# A nanobody against a BolA family transcriptional regulator

A tyrosine projects from a helix of the target, a BolA family transcriptional regulator. Around it lie leucines and alanines, several basic side chains and a group of histidines, and this mixed surface is the site the nanobody faces. All structures and binding outcomes described here come from computation rather than experiment.

Target sequence: MTYAERMRHKLTEGLAPARLEIEDDSNRHHGHAGSHPSGETHFTVRVVSEKFRGLGRVARQRLVYGLLKDELTERVHALALETKAPGE

Starting nanobody: QLQLVESGGGLVQAGGSMRLSCAASRNITDYWAGWHRQAPGKQRELVAKIIIGMILYADSVKGRFTISRDNTKNTVYLQMNSLKVEDTAVYYCAAFDTDSKREYWGQGTQVTVSS

Here is the predicted structure of the unmutated complex.
């Protein structure tokens, strides 16, 4: 199971998103010091979930990062995040 | 441009302690910040990182190493206790701006743990 598939599964179960987009940005960072040969180190995640309603930016980030703790420890060096409630 | 400069490395006996510092050339309060290390012949690996609302440690250092930051000094620290020979490596400071997606690395500082 790829790290992208792991993250999709965890975000789907934890946030029940209306929309979920996971982009592997690792090709933009190839040749960087410390990059991993198999990639999956840099991602952009865009997620729409009703669970974000009423939460500020930091609270939304904490909710997402908490769900992805294992991936952020094991392989994902960097994650850019866009979070919205439906209709935002 | 952001520059990161590591210091505090050197030679230490097994069981000893050492504190690494990473000075940033400007404010990085909102950035991810962390320490990685690379032993001879091995790939660079995560040691510890601070992200919003969370501190993460590699399993091999849990309970022995502590990452912290002082935002008034633009500095990130790694306190290393109960050092083992296998902790010998070059230690690199890293920072990541989640908004611009820009990544920054220091030049590294050598830590050598002798038995």

Numbering is sequential along each chain and follows no antibody scheme. At the outset, Trp32 in the binder's CDR1 loop rests on target Tyr65, Leu72 and the stretch from His77 to Leu79. CDR2 lies along the helical face, while CDR3 reaches the strands, Arg57 and the histidines.

## The helical face and the histidine group

Round 1 combines I52L and M54I in CDR2 with E103D in CDR3, and the variant's predicted interaction keeps roughly the strength of the starting design. Leu52 settles more fully against the target helix and forms a backbone hydrogen bond with Arg62, while Ile54 trades target Lys69 for Arg62. The shorter Asp103 still bonds to target His42 but no longer reaches His32 or His77. Gains and losses may cancel, and the starting design remains the running best.

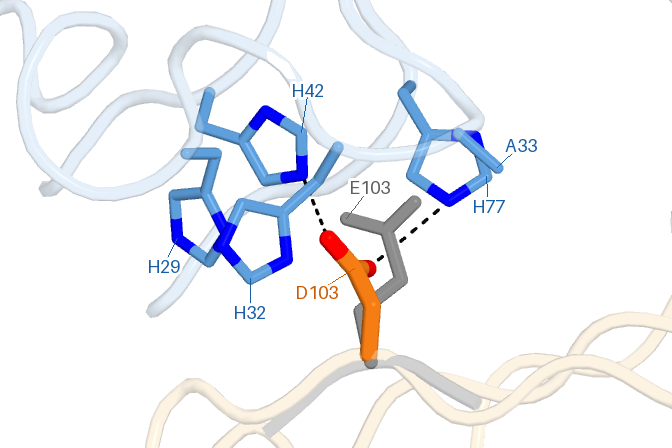
E103D is shown with the old side chain in gray, the new one in orange, and target residues including His32, His42 and His77 in blue. These views use one predicted model apiece and draw its polar contacts as dashes; the description keeps to bonds found in a majority of the models.

Following W32Y, I52D and E103N in round 2, the modelled complex is far less stable. The variant cannot be placed reliably, so only the old contacts offer clues. Tyrosine has less surface than tryptophan to cover the target's hydrophobic patch, Asp52 brings a charge near target Val58 and Tyr65, and Asn103 removes one beside the histidines. Any of these could contribute.

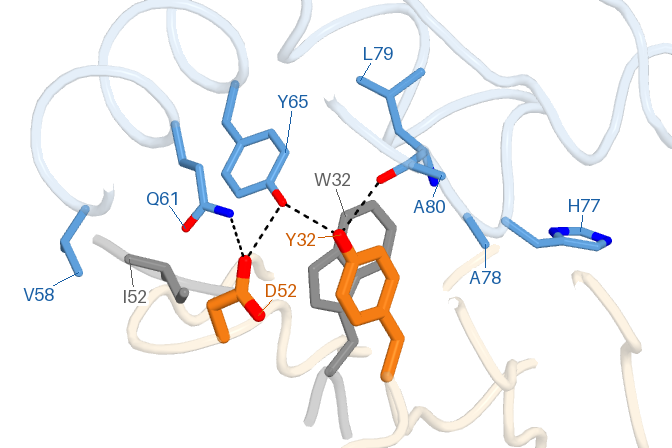
W32Y and I52D are shown with target Val58, Gln61, Tyr65 and His77 to Ala80.

In round 3, the combined K49F, M54R and E103T change is predicted to hurt binding severely, and no dependable complex emerges. Binder Lys49 normally donates hydrogen bonds to the target backbone at Leu72 and Val76, which a phenyl ring cannot do. Arg54 would also put a positive charge beside target Lys69, although the round cannot separate these effects.

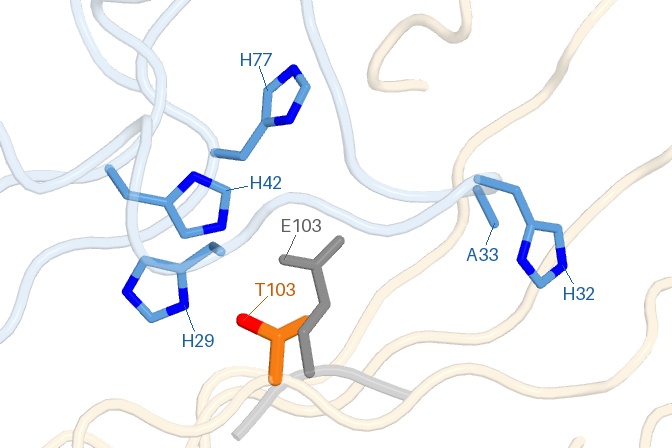
E103T is shown with target His29, His32, His42 and His77.

Following F96L, D99T and E103T in round 4, this binder is expected to bind far more weakly. Its position on the target is uncertain. The edits strip CDR3 of a ring that covers target Ala78 and Leu79, an acid paired with Arg57, and another acid bonded to His42 and His77, plausibly leaving the loop with too little hold.

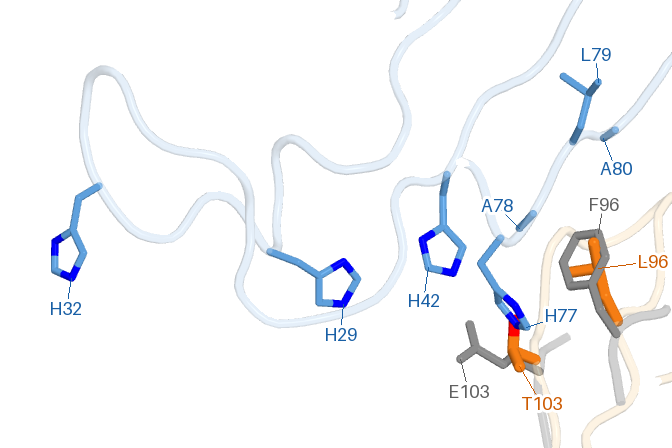
F96L and E103T are shown with target His42, His77, Ala78 and Leu79.

Adding K49H, I52E and L56D in round 5 should make binding much weaker. Again there is no trustworthy structure to inspect. Histidine may be too short to reach the backbone that binder Lys49 engages, and aspartate is a poor substitute for Leu56 against target Leu72. The nearby basic residues are apparently not enough to make this acidic CDR2 fit. The starting design still stands.

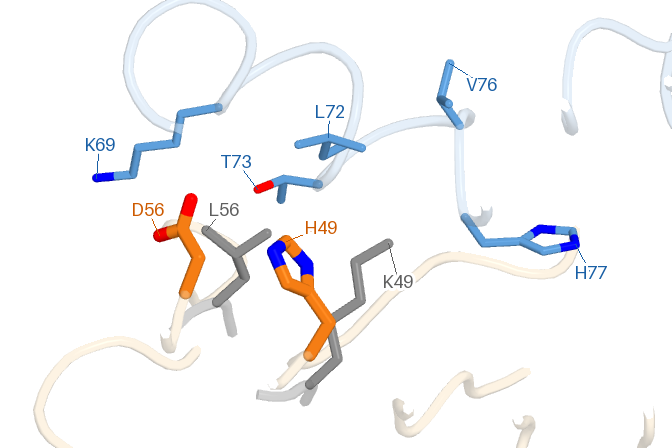
K49H and L56D are shown with target Lys69, Leu72, Thr73 and Val76.

## From Arg57 to Thr73 and the adjoining strand

Round 6 introduces I52V, F96Y and T98P, and the variant's computed interaction gains strength over the running best. Where Ile52 only grazes the target helix, the smaller Val52 sits against Gln61, Arg62 and Tyr65 and makes a backbone hydrogen bond with Arg62. Binder Ile51 also picks up target Leu72. In CDR3, Tyr96 stays on target Ala78, and Pro98, though scarcely in contact, may stiffen the loop. No single edit can be credited, and all three are carried forward.

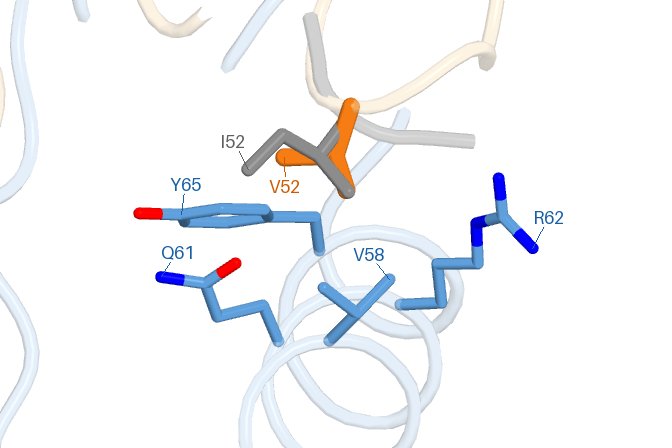
I52V is shown with target Val58, Gln61, Arg62 and Tyr65.

Following M54L in round 7, the complex is predicted to be less stable. Leucine meets target Tyr65 and Lys69 just as methionine does, and binder Lys49 even gains a bond to the backbone of target His77, so the contacts do not explain the loss. The flexible, unbranched methionine may simply follow the helix surface better, and it is retained.

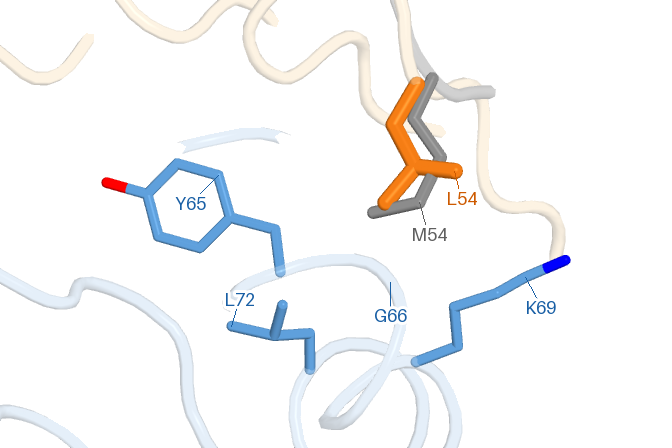
M54L is shown with target Tyr65, Gly66, Lys69 and Leu72.

In round 8, the combined D30N, I55L and D99E change helps predicted binding. Glu99 preserves the salt bridge to target Arg57 with a longer side chain, which may ease its reach. Binder positions 30 and 55 have no stable target contact before or after, and binder Lys101 loses its salt bridge to target Asp25. The contacts thus give no clear reason for the gain, but all three edits enter the running best.

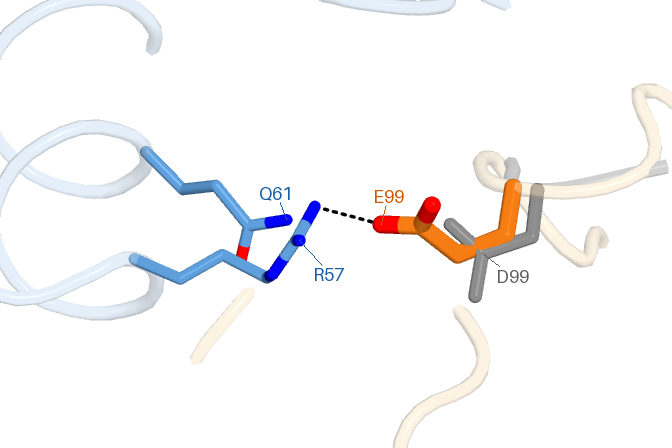
D99E is shown with target Arg57 and Gln61.

Following L56T in round 9, the modelled binder holds the target more weakly. Leu56 in CDR2 lies across target Lys69 and Leu72, whereas the small, polar threonine meets only Thr73. Binder Leu46, Ile51 and Tyr96 also lose some packing. New hydrogen bonds from Trp32 and Lys49 to the target backbone do not compensate, which suggests that nonpolar coverage matters here. Leu56 stays.

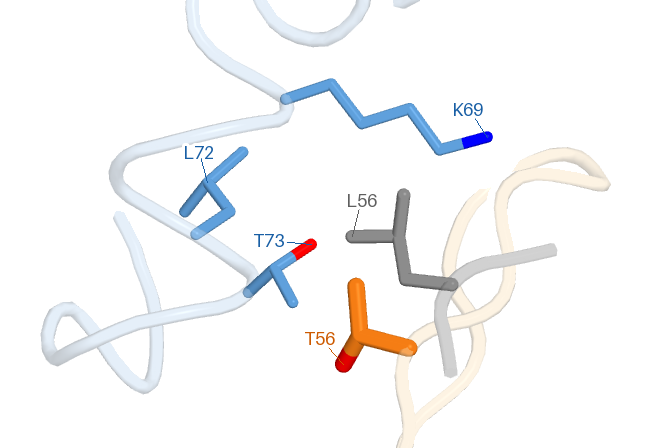
L56T is shown with target Lys69, Leu72 and Thr73.

Adding T29S, V52I and Y96F in round 10 should make binding weaker. Binder position 29 makes no lasting contact, and Ile52 and Phe96 keep their predecessors' partners. Elsewhere in CDR2, Lys49 loses its packing against target Leu72, and Met54 against target Lys69, perhaps because the bulkier Ile52 shifts the loop. The result is consistent with a preference for Val52 or Tyr96 without isolating either, and the edits are dropped.

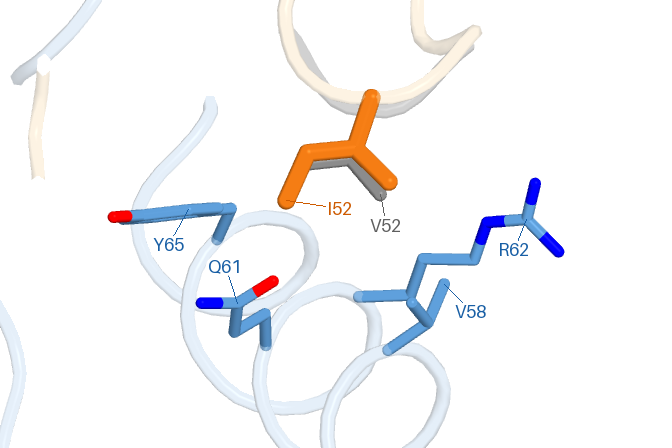
V52I is shown with target Val58, Gln61, Arg62 and Tyr65.

## The Tyr65 patch and its polar rim

Round 11 tests I51Y, and the variant's predicted interaction loses a great deal of strength against the running best. The new ring touches target Tyr65 and bonds to Gln61, but gives up Leu72. Its binder neighbours also suffer: Val52 loses its packing with target Arg62 and Tyr65, and Met54 with Lys69. A side chain this large probably props CDR2 away from the helix, and it is not kept.

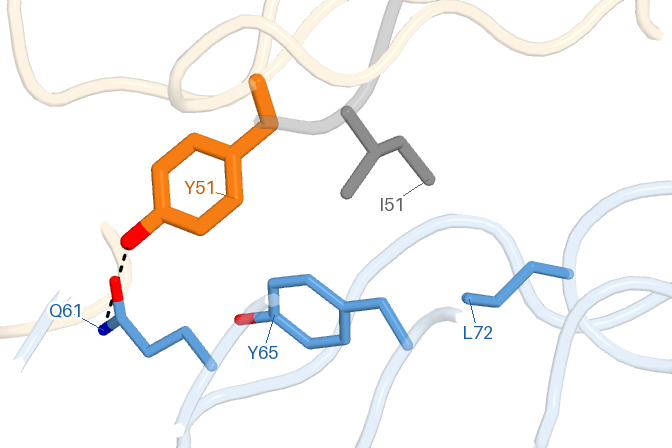
I51Y is shown with target Gln61, Tyr65 and Leu72.

Following E103T alone in round 12, the computed complex is far less stable. Glu103 forms hydrogen bonds with target His42 and His77, whereas threonine merely brushes His42. Packing by binder Gln43, Lys49 and Val52 also diminishes, so this short, β-branched residue may disturb how the whole binder sits. The edit is discarded, and it may also have contributed to the losses in rounds 3 and 4.

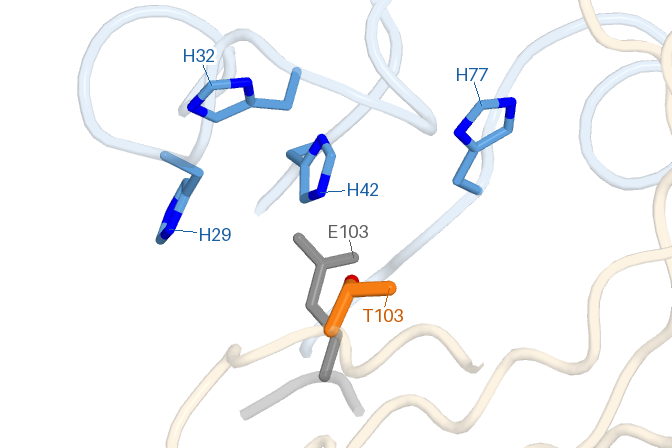
E103T is shown beside target His29, His32, His42 and His77.

In round 13, the combined W32R, L56I and E99Y change is expected to hurt binding greatly. Arg32 bonds to the backbone of target His77 but abandons the tryptophan's broad contact with Tyr65, Leu72, Ala78 and Leu79. Ile56 moves from target Lys69 and Leu72 to Thr73, and Tyr99 still touches target Arg57 but cannot form a salt bridge. Uncovering the hydrophobic patch is a likely cause, though not an isolated one. None of the edits is retained.

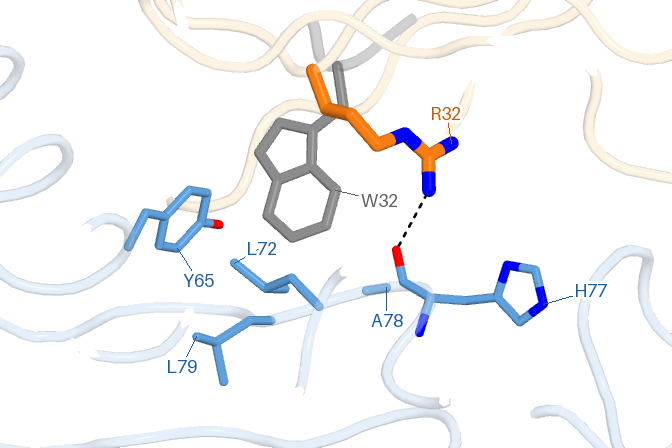
W32R is shown with target Tyr65, Leu72, His77, Ala78 and Leu79.

Following L55I in round 14, this binder is predicted to bind more weakly. Neither isomer makes a persistent contact with the target, so any effect is presumably indirect, perhaps through the shape of CDR2. Because it reverses just one edit from round 8, this variant supports a contribution from Leu55, which remains in place.

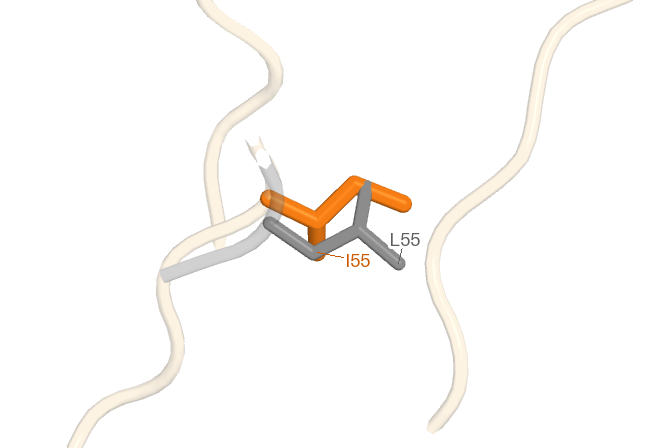
L55I is shown with no target residue near enough to be drawn.

Adding I51V in round 15 should make binding tighter. Valine keeps the contact with target Tyr65 and relinquishes Leu72, while binder Lys101 regains its salt bridge to target Asp25. Taken with I51Y, this suggests that space at position 51 is limited and that a compact side chain lets the rest of the interface settle. Val51 joins the running best.

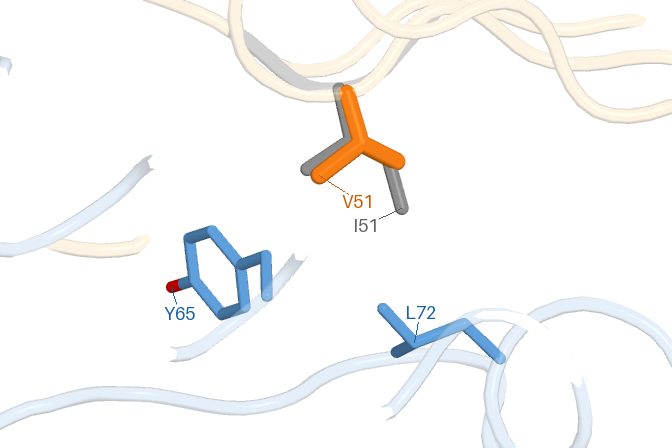
I51V is shown with target Tyr65 and Leu72.

Round 16 brings together Y57F, P98S and E103L, and the variant's modelled interaction keeps about the strength of the running best. Binder positions 57 and 98 remain at the fringe of the interface. Leu103 forfeits the hydrogen bonds to target His29, His42 and His77, and the Lys101 salt bridge disappears, while binder Trp32 takes over from Trp105 against His77. The contacts do not explain this tolerance, which cautions against blaming round 12 on lost hydrogen bonds alone. The running best is unchanged.

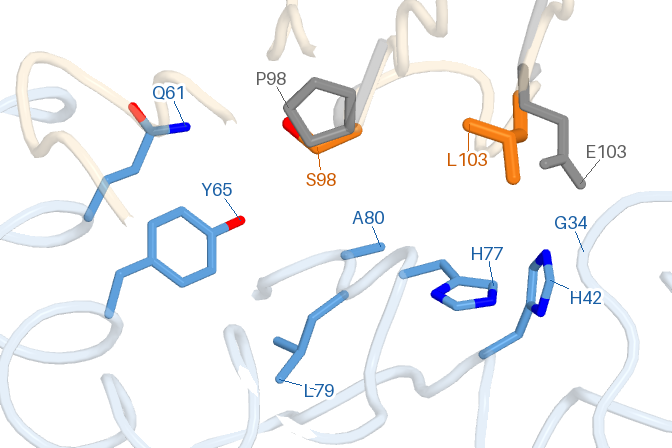
E103L and P98S are shown with target His42, Gln61, Tyr65, His77 and Leu79.

## The interface as a whole

The best design overall is that of round 15, carrying D30N, I51V, I52V, I55L, F96Y, T98P and D99E. It is predicted to bind far better than the starting nanobody, and its interface is modelled with confidence.

Final sequence: QLQLVESGGGLVQAGGSMRLSCAASRNITNYWAGWHRQAPGKQRELVAKIVVGMLLYADSVKGRFTISRDNTKNTVYLQMNSLKVEDTAVYYCAAYDPESKREYWGQGTQVTVSS

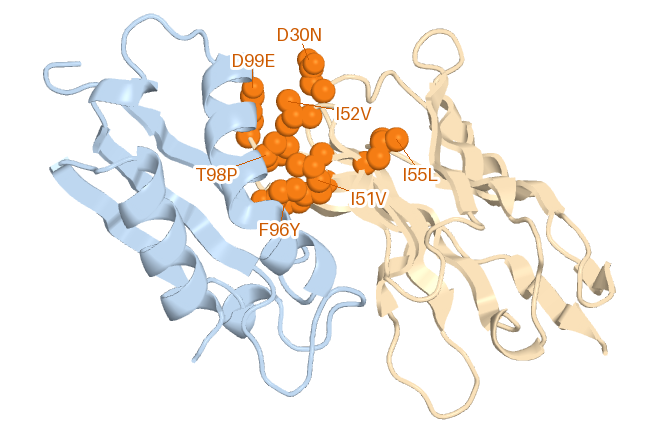
The whole complex is shown with the target in pale blue, the binder in pale orange and the side chains that differ from the start as orange spheres.

The predictions favor a binder that covers target Tyr65, Leu72, Ala78 and Leu79 with well-fitted, largely nonpolar side chains. That means tryptophan at binder position 32, an aromatic ring at 96, compact valines at 51 and 52, flexible methionine at 54 and leucine at 56. Leucine is also preferred at 55, despite having no steady partner.

Around this core, the favored design keeps Lys49 bonded to the target backbone, Glu99 paired with target Arg57, and Lys101 with target Asp25. Glutamate is the best-supported residue at 103, facing the target histidines, although aspartate and leucine are tolerated alongside other edits.

The predictions most clearly disfavor a bulky ring at 51 and threonine at 103, followed by threonine at 56, leucine at 54 and isoleucine at 55. Replacing Trp32 or Lys49, or placing acids at 52 or 56, also looks unfavorable, though that evidence comes only from combined edits.